# Editing a minibinder against a DUF1444 family protein

Our target is a DUF1444 family protein from an unclassified Bradyrhizobium.

Target sequence: MVDMSQRDREFCNQALAYLKRALPKDESDPAKIELSLEDSPVLTDLNNGLMAAYLVDAADRYQYVQNGHLARADLTQAELHRLGVANLLALFEQRSLRIEAFGNCFAVLCGGDFEASALLIDTFWDEGLADLAPNGFIAAVPCRDILAFCDAANPSGLQELRQLIERARNADHPISSALYRRSAAAWELYLD

Starting binder: MSIEEIVDEHFDELLFFFVEPRNEKSKRIFREEVIQYMEEKGGASIEALKEAMKEIARSFVEIQ

In silico complex, binder last:
Amino acid sequence: MVDMSQRDREFCNQALAYLKRALPKDESDPAKIELSLEDSPVLTDLNNGLMAAYLVDAADRYQYVQNGHLARADLTQAELHRLGVANLLALFEQRSLRIEAFGNCFAVLCGGDFEASALLIDTFWDEGLADLAPNGFIAAVPCRDILAFCDAANPSGLQELRQLIERARNADHPISSALYRRSAAAWELYLD
Amino acid sequence: MSIEEIVDEHFDELLFFFVEPRNEKSKRIFREEVIQYMEEKGGASIEALKEAMKEIARSFVEIQ
Repeated sequence: MVDMSQRDREFCNQALAYLKRALPKDESDPAKIELSLEDSPVLTDLNNGLMAAYLVDAADRYQYVQNGHLARADLTQAELHRLGVANLLALFEQRSLRIEAFGNCFAVLCGGDFEASALLIDTFWDEGLADLAPNGFIAAVPCRDILAFCDAANPSGLQELRQLIERARNADHPISSALYRRSAAAWELYLD
Repeated sequence: MSIEEIVDEHFDELLFFFVEPRNEKSKRIFREEVIQYMEEKGGASIEALKEAMKEIARSFVEIQ
């Protein structure tokens, strides 16, 4: 007989960290949808208009890890995040993630579901890719399969990122039309 | 409100809480499964929609 807590732990252990747009906090959006904490997704607020969520691969779709799954699995949110980033890194290795130049920018390419989520992998930005942006990174994540970035001191790169954001305005899985700057091991909203 | 009207109005908002589709085809399949569940249970409410989405999402993962 399989214990439900063991099943939920196995579920959570497969989670992939996934970048999302933060939900609106104010009352101007009248979406009257309320869910219990148990049935609500686990979210990590990045304090920049973005959040991390956690997905388990279910063949033709991904299921969000909910707070109920986490509680029954006896895992903290911080532990889930570490697992999610570790699993995402393993996925990127399995799919042979590439960084490709285009114009004055670079793009992350890796199968089309998690490119934007690479924003969550601090070691990419603080260690692995640092030589590509000696004056710091500016990044765009208009939708889940696009992460593009350039050096902050490259005005042509910035213009190309803005053009990319515009071309992606009707993407299937939108995230953000903003630019983000890497500063102090975090991503901050970049204001022109 | 009919089941279809409830789904048309609220399905996309609720999707964020349960699943992330790989593509439009998988989103349509999930939507159809949810509607079918609601028809079988006889509910045409937001609460019925939430229950349907929760049950269909969980059932699909366990089959995987």

Every structure and outcome here is computed, not measured, with each effect drawn from comparing predicted interfaces.

## 1. F17→L

We begin with F17→L in a binder loop. This variant is predicted to bind about as tightly as the parent, our name for the best design so far.

The phenylalanine rests on the target's I33, L35 and P41. Leucine keeps L35 and P41 but leaves I33, which the binder's I46 now touches. This greasy patch apparently does not need an aromatic ring. With nothing gained, we keep F17.

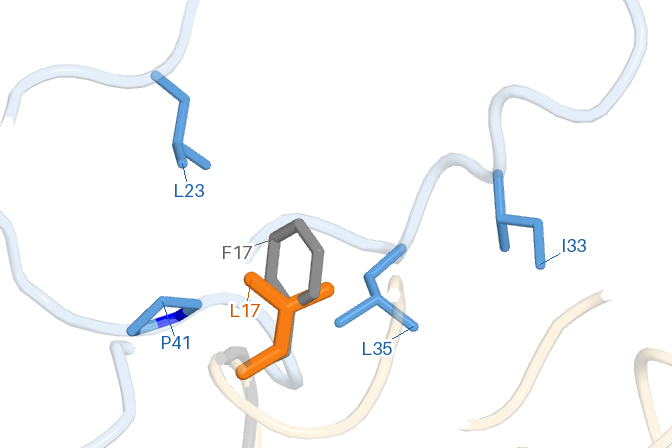
F17→L beside target L23, I33, L35 and P41, with the old side chain gray, the new one orange and target residues blue. Here and below, any dashes link polar atoms that lie close in one sampled model; the description keeps to bonds found in a majority of the models.

## 2. E20→P

Next comes E20→P, in the same loop. The predicted change in binding is a large decrease.

Look at what the glutamate does. It hydrogen-bonds to the target's Y18, Y64 and H173, lies against L55 and forms a salt bridge with R144, while its backbone pairs with that of target Y62. Proline has neither a polar side chain nor a backbone NH, so it probably disrupts both kinds of bonding. The model cannot place this variant reliably, and E20 stays.

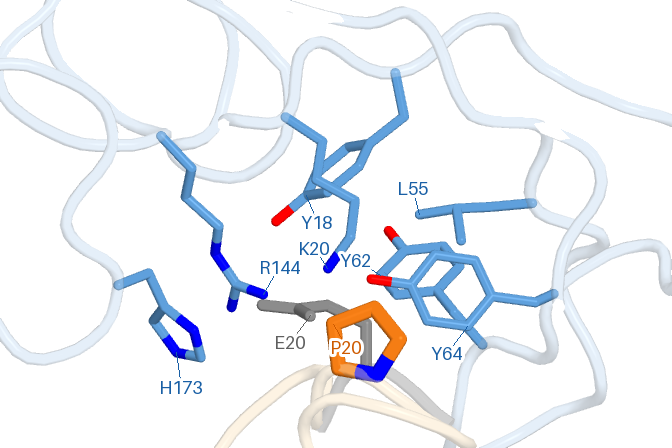
E20→P with target Y18, K20, L55, Y62, Y64, R144 and H173.

## 3. L15→A and K54→E

Here we pair L15→A in the binder's first helix with K54→E in its third. Computed against the parent, the outcome is negative for binding.

K54 forms a salt bridge with the target's D39, and glutamate would turn that attraction into repulsion. L15 has no consistent contact with the target, though shrinking it could disturb the binder's own fold. With no dependable model of this complex, and neither edit tested alone, we cannot assign the blame. We drop both.

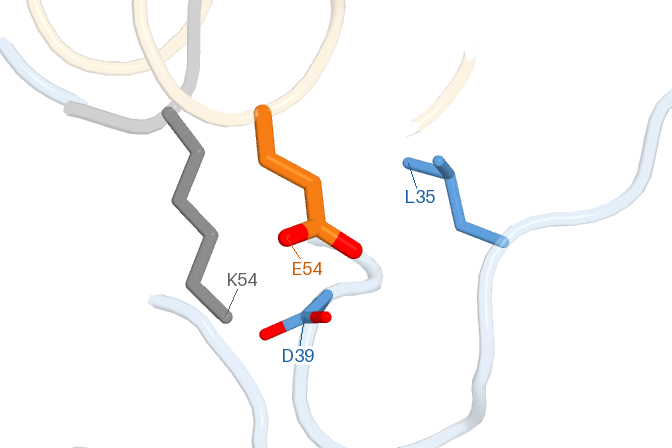
K54→E with target L35 and D39.

## 4. V61→L

Now take V61→L, in the binder's third helix. It appears to have essentially no effect on predicted binding.

Valine sits against the target's F11. The longer leucine holds that contact and reaches target Q63, while the binder's K50 slips off target L35. There seems to be room for a larger hydrophobic side chain, but this one earns nothing overall, so valine remains.

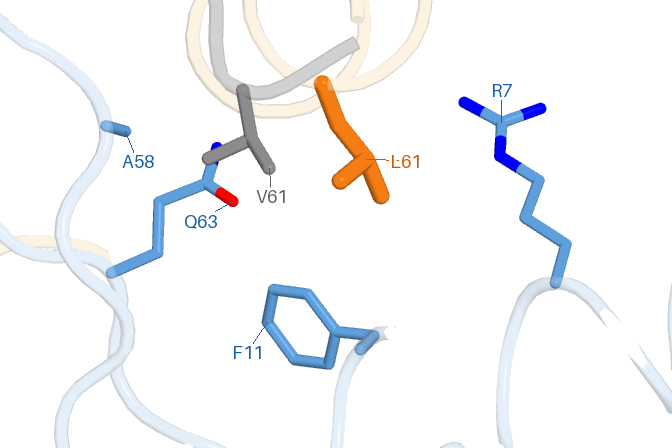
V61→L with target R7, F11, A58 and Q63.

## 5. F60→Q

One position back, we try F60→Q. Judged against the parent, this variant's predicted hold on the target is firmer.

The phenylalanine lies across the target's A58, A59, D60 and R61. Glutamine touches only R61, and the binder's S26 also loses its packing against target D60, so the contacts alone do not explain the gain. Perhaps this charged, exposed turn suits a polar neighbour better than a large ring. We carry Q60 forward.

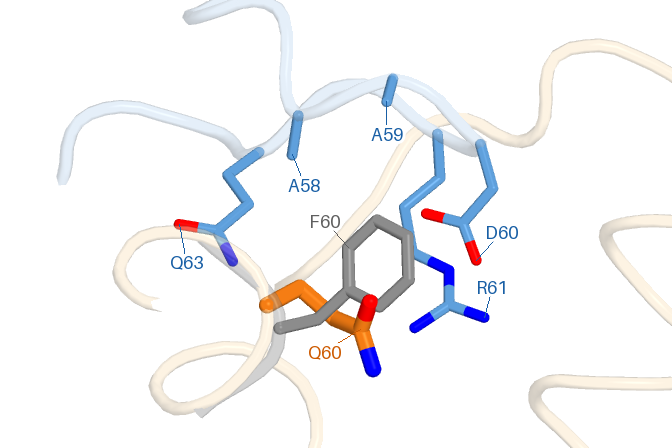
F60→Q with target A58, A59, D60, R61 and Q63.

## 6. E20→D

Back in the binder's loop, we make E20→D. This variant is predicted to bind far less tightly than the parent.

Aspartate keeps the negative charge but is one carbon shorter. In the parent, glutamate reaches the target's Y18, Y64 and H173 and forms salt bridges with target K20 and R144. The variant yields no trustworthy binding geometry, which suggests that charge is not enough without the reach. We keep E20.

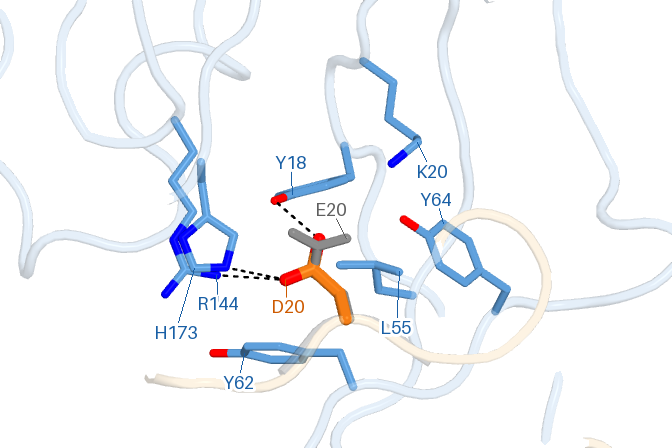
E20→D with target Y18, K20, L55, Y62, Y64, R144 and H173.

## 7. S26→Q

Moving to the binder's second helix, we come to S26→Q. The predicted change in binding is a decrease.

The serine hydrogen-bonds to the backbone of the target's D60. Glutamine rests against that residue without making the bond. Its polar end probably lies too far out to meet a backbone this close, and S26 stays.

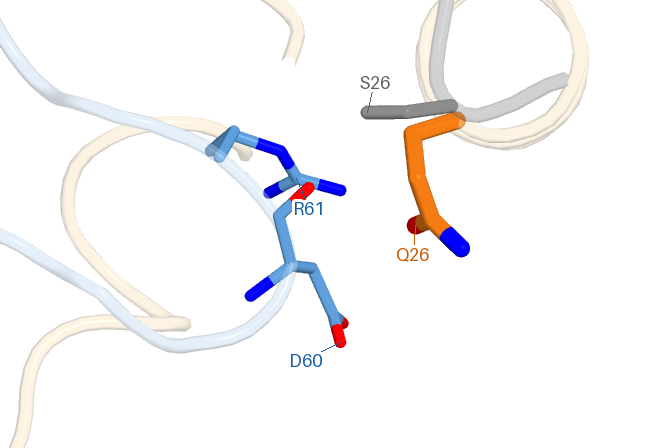
S26→Q with target D60 and R61.

## 8. E62→A

Near the end of the binder's third helix is E62→A. Computed against the parent, the outcome is flat for binding.

The glutamate has no lasting target contact, and alanine only grazes the target's Q14, D57 and A58. The binder's S26 settles against target D60 again. Position 62 seems to contribute little in this parent, and we leave it as it is.

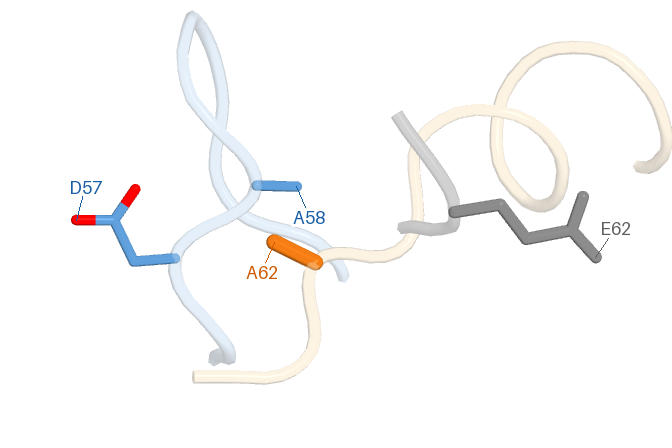
E62→A with target D57 and A58, the old binder laid onto the new pose.

## 9. K50→I

Earlier in that helix, we try K50→I. In the prediction, it appears to improve binding to the target.

Lysine hydrogen-bonds to the backbone of the target's E34 and leans on target L35. Isoleucine gives up the bond and keeps the L35 contact. A branched hydrocarbon plausibly covers a leucine better than a flexible, charged chain does, enough to outweigh the lost bond. I50 joins the parent.

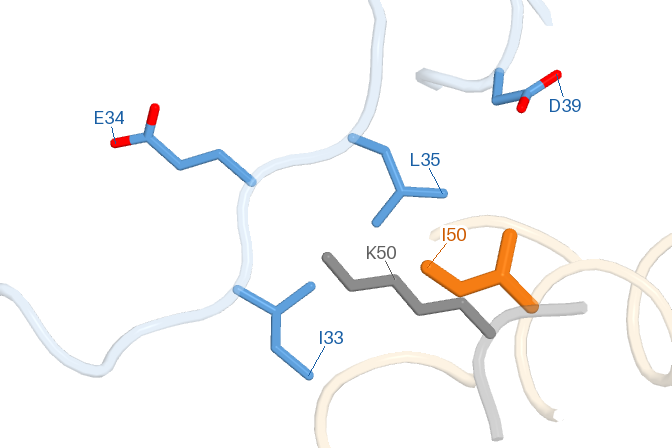
K50→I with target I33, E34, L35 and D39.

## 10. S26→N

We return to the second helix with S26→N. Against the parent, the variant's modelled hold on the target is looser.

Asparagine is shorter than glutamine, yet it too touches the target's D60 without serine's hydrogen bond to the backbone. Both amides lose the same interaction, which suggests that the small hydroxyl's exact position matters more than polarity alone. We retain serine.

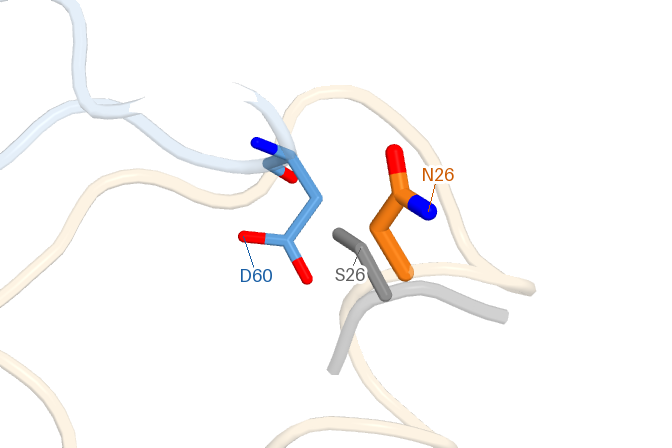
S26→N with target D60.

## 11. R22→K and A57→N

This variant combines R22→K in the binder's loop with A57→N in its third helix. It is predicted to bind more tightly than the parent.

Lysine preserves arginine's salt bridge to the target's D57 and its hydrogen bonds with target A59 and R144. It loses the salt bridge to target D113 and the hydrogen bond to Y62, but adds packing on R61.

Where alanine only brushes the target's Q63, N57 packs against it and makes a backbone hydrogen bond. The binder's Q60 also gains a bond to the backbone of target A58. These additions may outweigh the losses, but we cannot credit either edit alone. Both go forward.

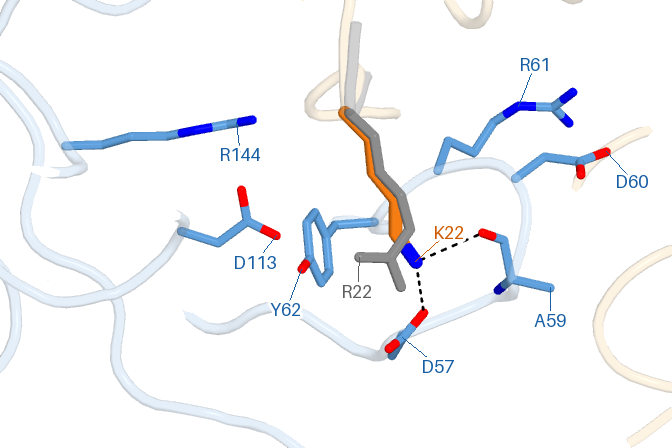
R22→K with target D57, A59, D60, R61, Y62, D113 and R144.

## 12. E20→Q and F30→I

Now we pair E20→Q in the loop with F30→I in the second helix. The predicted change in binding is essentially none.

Glutamine has glutamate's length without its charge. It loses the salt bridges and the hydrogen bonds to the target's Y64 and H173, yet bonds to target Y18 and R144 and still pairs with the Y62 backbone. Isoleucine, like F30, rests on target R61, and contacts shift along the binder's loop.

Set beside aspartate and proline, this suggests that a long polar side chain matters more than charge at position 20, although the second edit could mask a cost. Neither edit is kept.

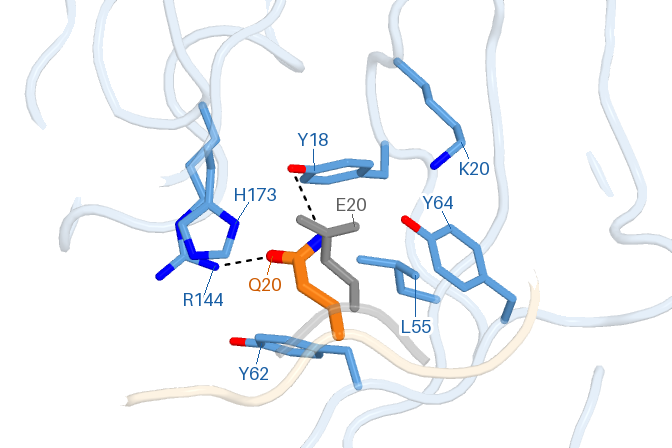
E20→Q with target Y18, K20, L55, Y62, Y64, R144 and H173.

## 13. N57→H

Next is N57→H, in the third helix. Computed against the parent, the outcome for binding is level.

Histidine keeps the backbone hydrogen bond to the target's Q63, adds one to the backbone of target Y64, and shifts its packing from Q63 to Q66. Meanwhile the binder's Q60 loses its bonds to target A58 and R61. The gains and losses may simply cancel, so N57 stays.

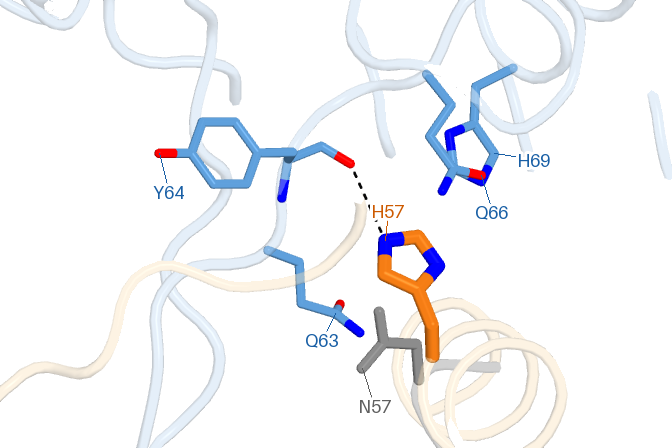
N57→H with target Q63, Y64, Q66 and H69.

## 14. F17→H

We revisit the loop with F17→H. According to the model, it appears to improve binding.

Histidine makes the same contacts as phenylalanine, lying on the target's L35 and P41 with a backbone hydrogen bond to target Q66. Elsewhere, the binder's Q60 gains a hydrogen bond to target D60, and binder E20 loses its salt bridge to target K20.

These contacts offer no clear explanation. Since leucine made no difference, a more polar ring may suit a partly exposed site. We adopt H17.

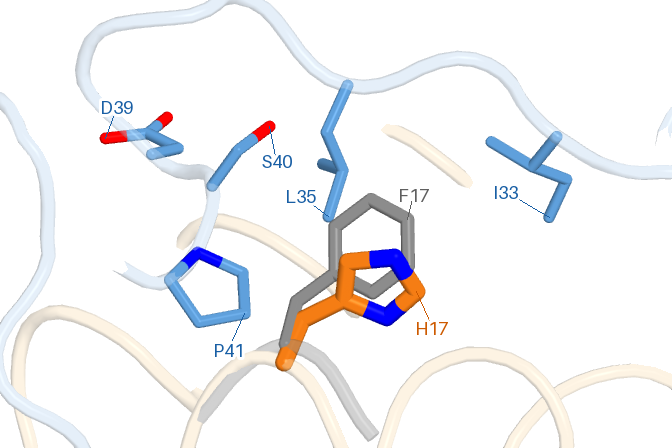
F17→H with target I33, L35, D39, S40 and P41.

## 15. E13→Q

In the binder's first helix, we try E13→Q. Judged against the parent, the predicted hold is neither firmer nor looser.

Both side chains lie against the target's K32 and I33, but glutamine lacks glutamate's hydrogen bond to the I33 backbone. Neither that bond nor the charge seems to matter much, despite the nearby lysine. E13 remains.

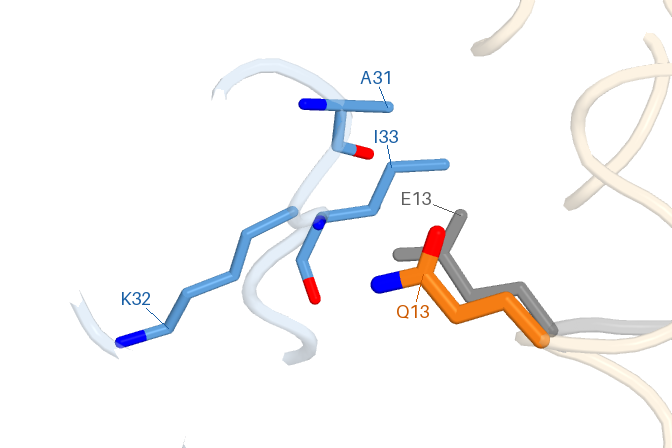
E13→Q with target A31, K32 and I33.

## 16. V61→M

Back in the third helix, we make V61→M. This variant is predicted to bind more tightly than the parent.

Methionine keeps valine's contact with the target's F11 and extends to target H69. Recall that leucine reached Q63 instead, with no benefit. A long, unbranched side chain may be better able to settle against both rings. We keep M61.

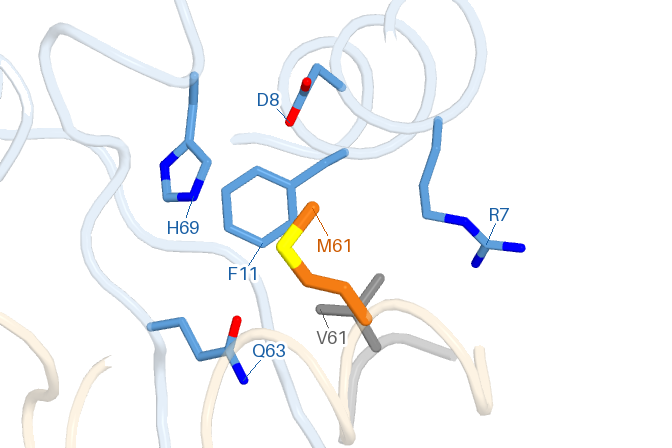
V61→M with target R7, D8, F11, Q63 and H69.

## What this target wants

The best design carries F17→H, R22→K, K50→I, A57→N, F60→Q and V61→M. It is predicted to bind far better than the starting binder, and its interface is modelled with confidence.

Final binder: MSIEEIVDEHFDELLFHFVEPKNEKSKRIFREEVIQYMEEKGGASIEALIEAMKEINRSQMEIQ

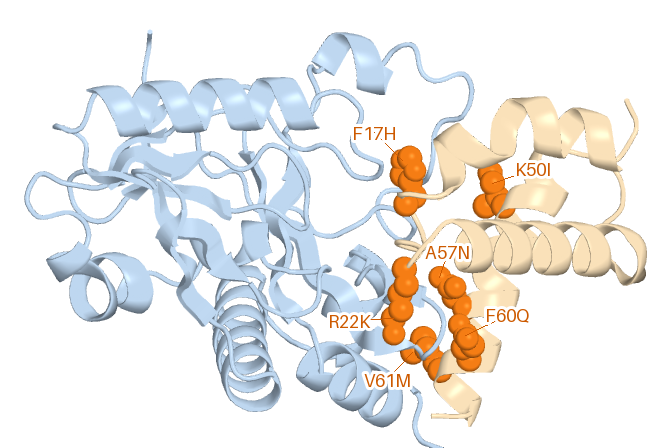
The whole final complex, with the target pale blue, the binder pale orange and side chains that differ from the start as orange spheres.

The predictions favor a binder loop whose backbone, at F18 and E20, pairs with the target's Y64 and Y62. Position 20 needs a long polar side chain, such as glutamate, to reach target Y18 and R144. Beside it, a positive residue at binder position 22 meets target D57.

Around that loop, the predictions favor hydrophobic cover for the target's I33 and L35, supplied by binder L14, F18, I46 and I50, with histidine at position 17. The target's turn from A58 to R61 suits polar partners, namely binder S26, E33 and Q60. Along the third helix, binder K54 pairs with target D39, asparagine or histidine at 57 meets target Q63, and methionine at 61 spans target F11 and H69.

The predictions argue against proline or aspartate at binder position 20, amides at 26 and a phenylalanine at 60. They also disfavor combining L15→A with K54→E, though which of those edits does the harm remains open.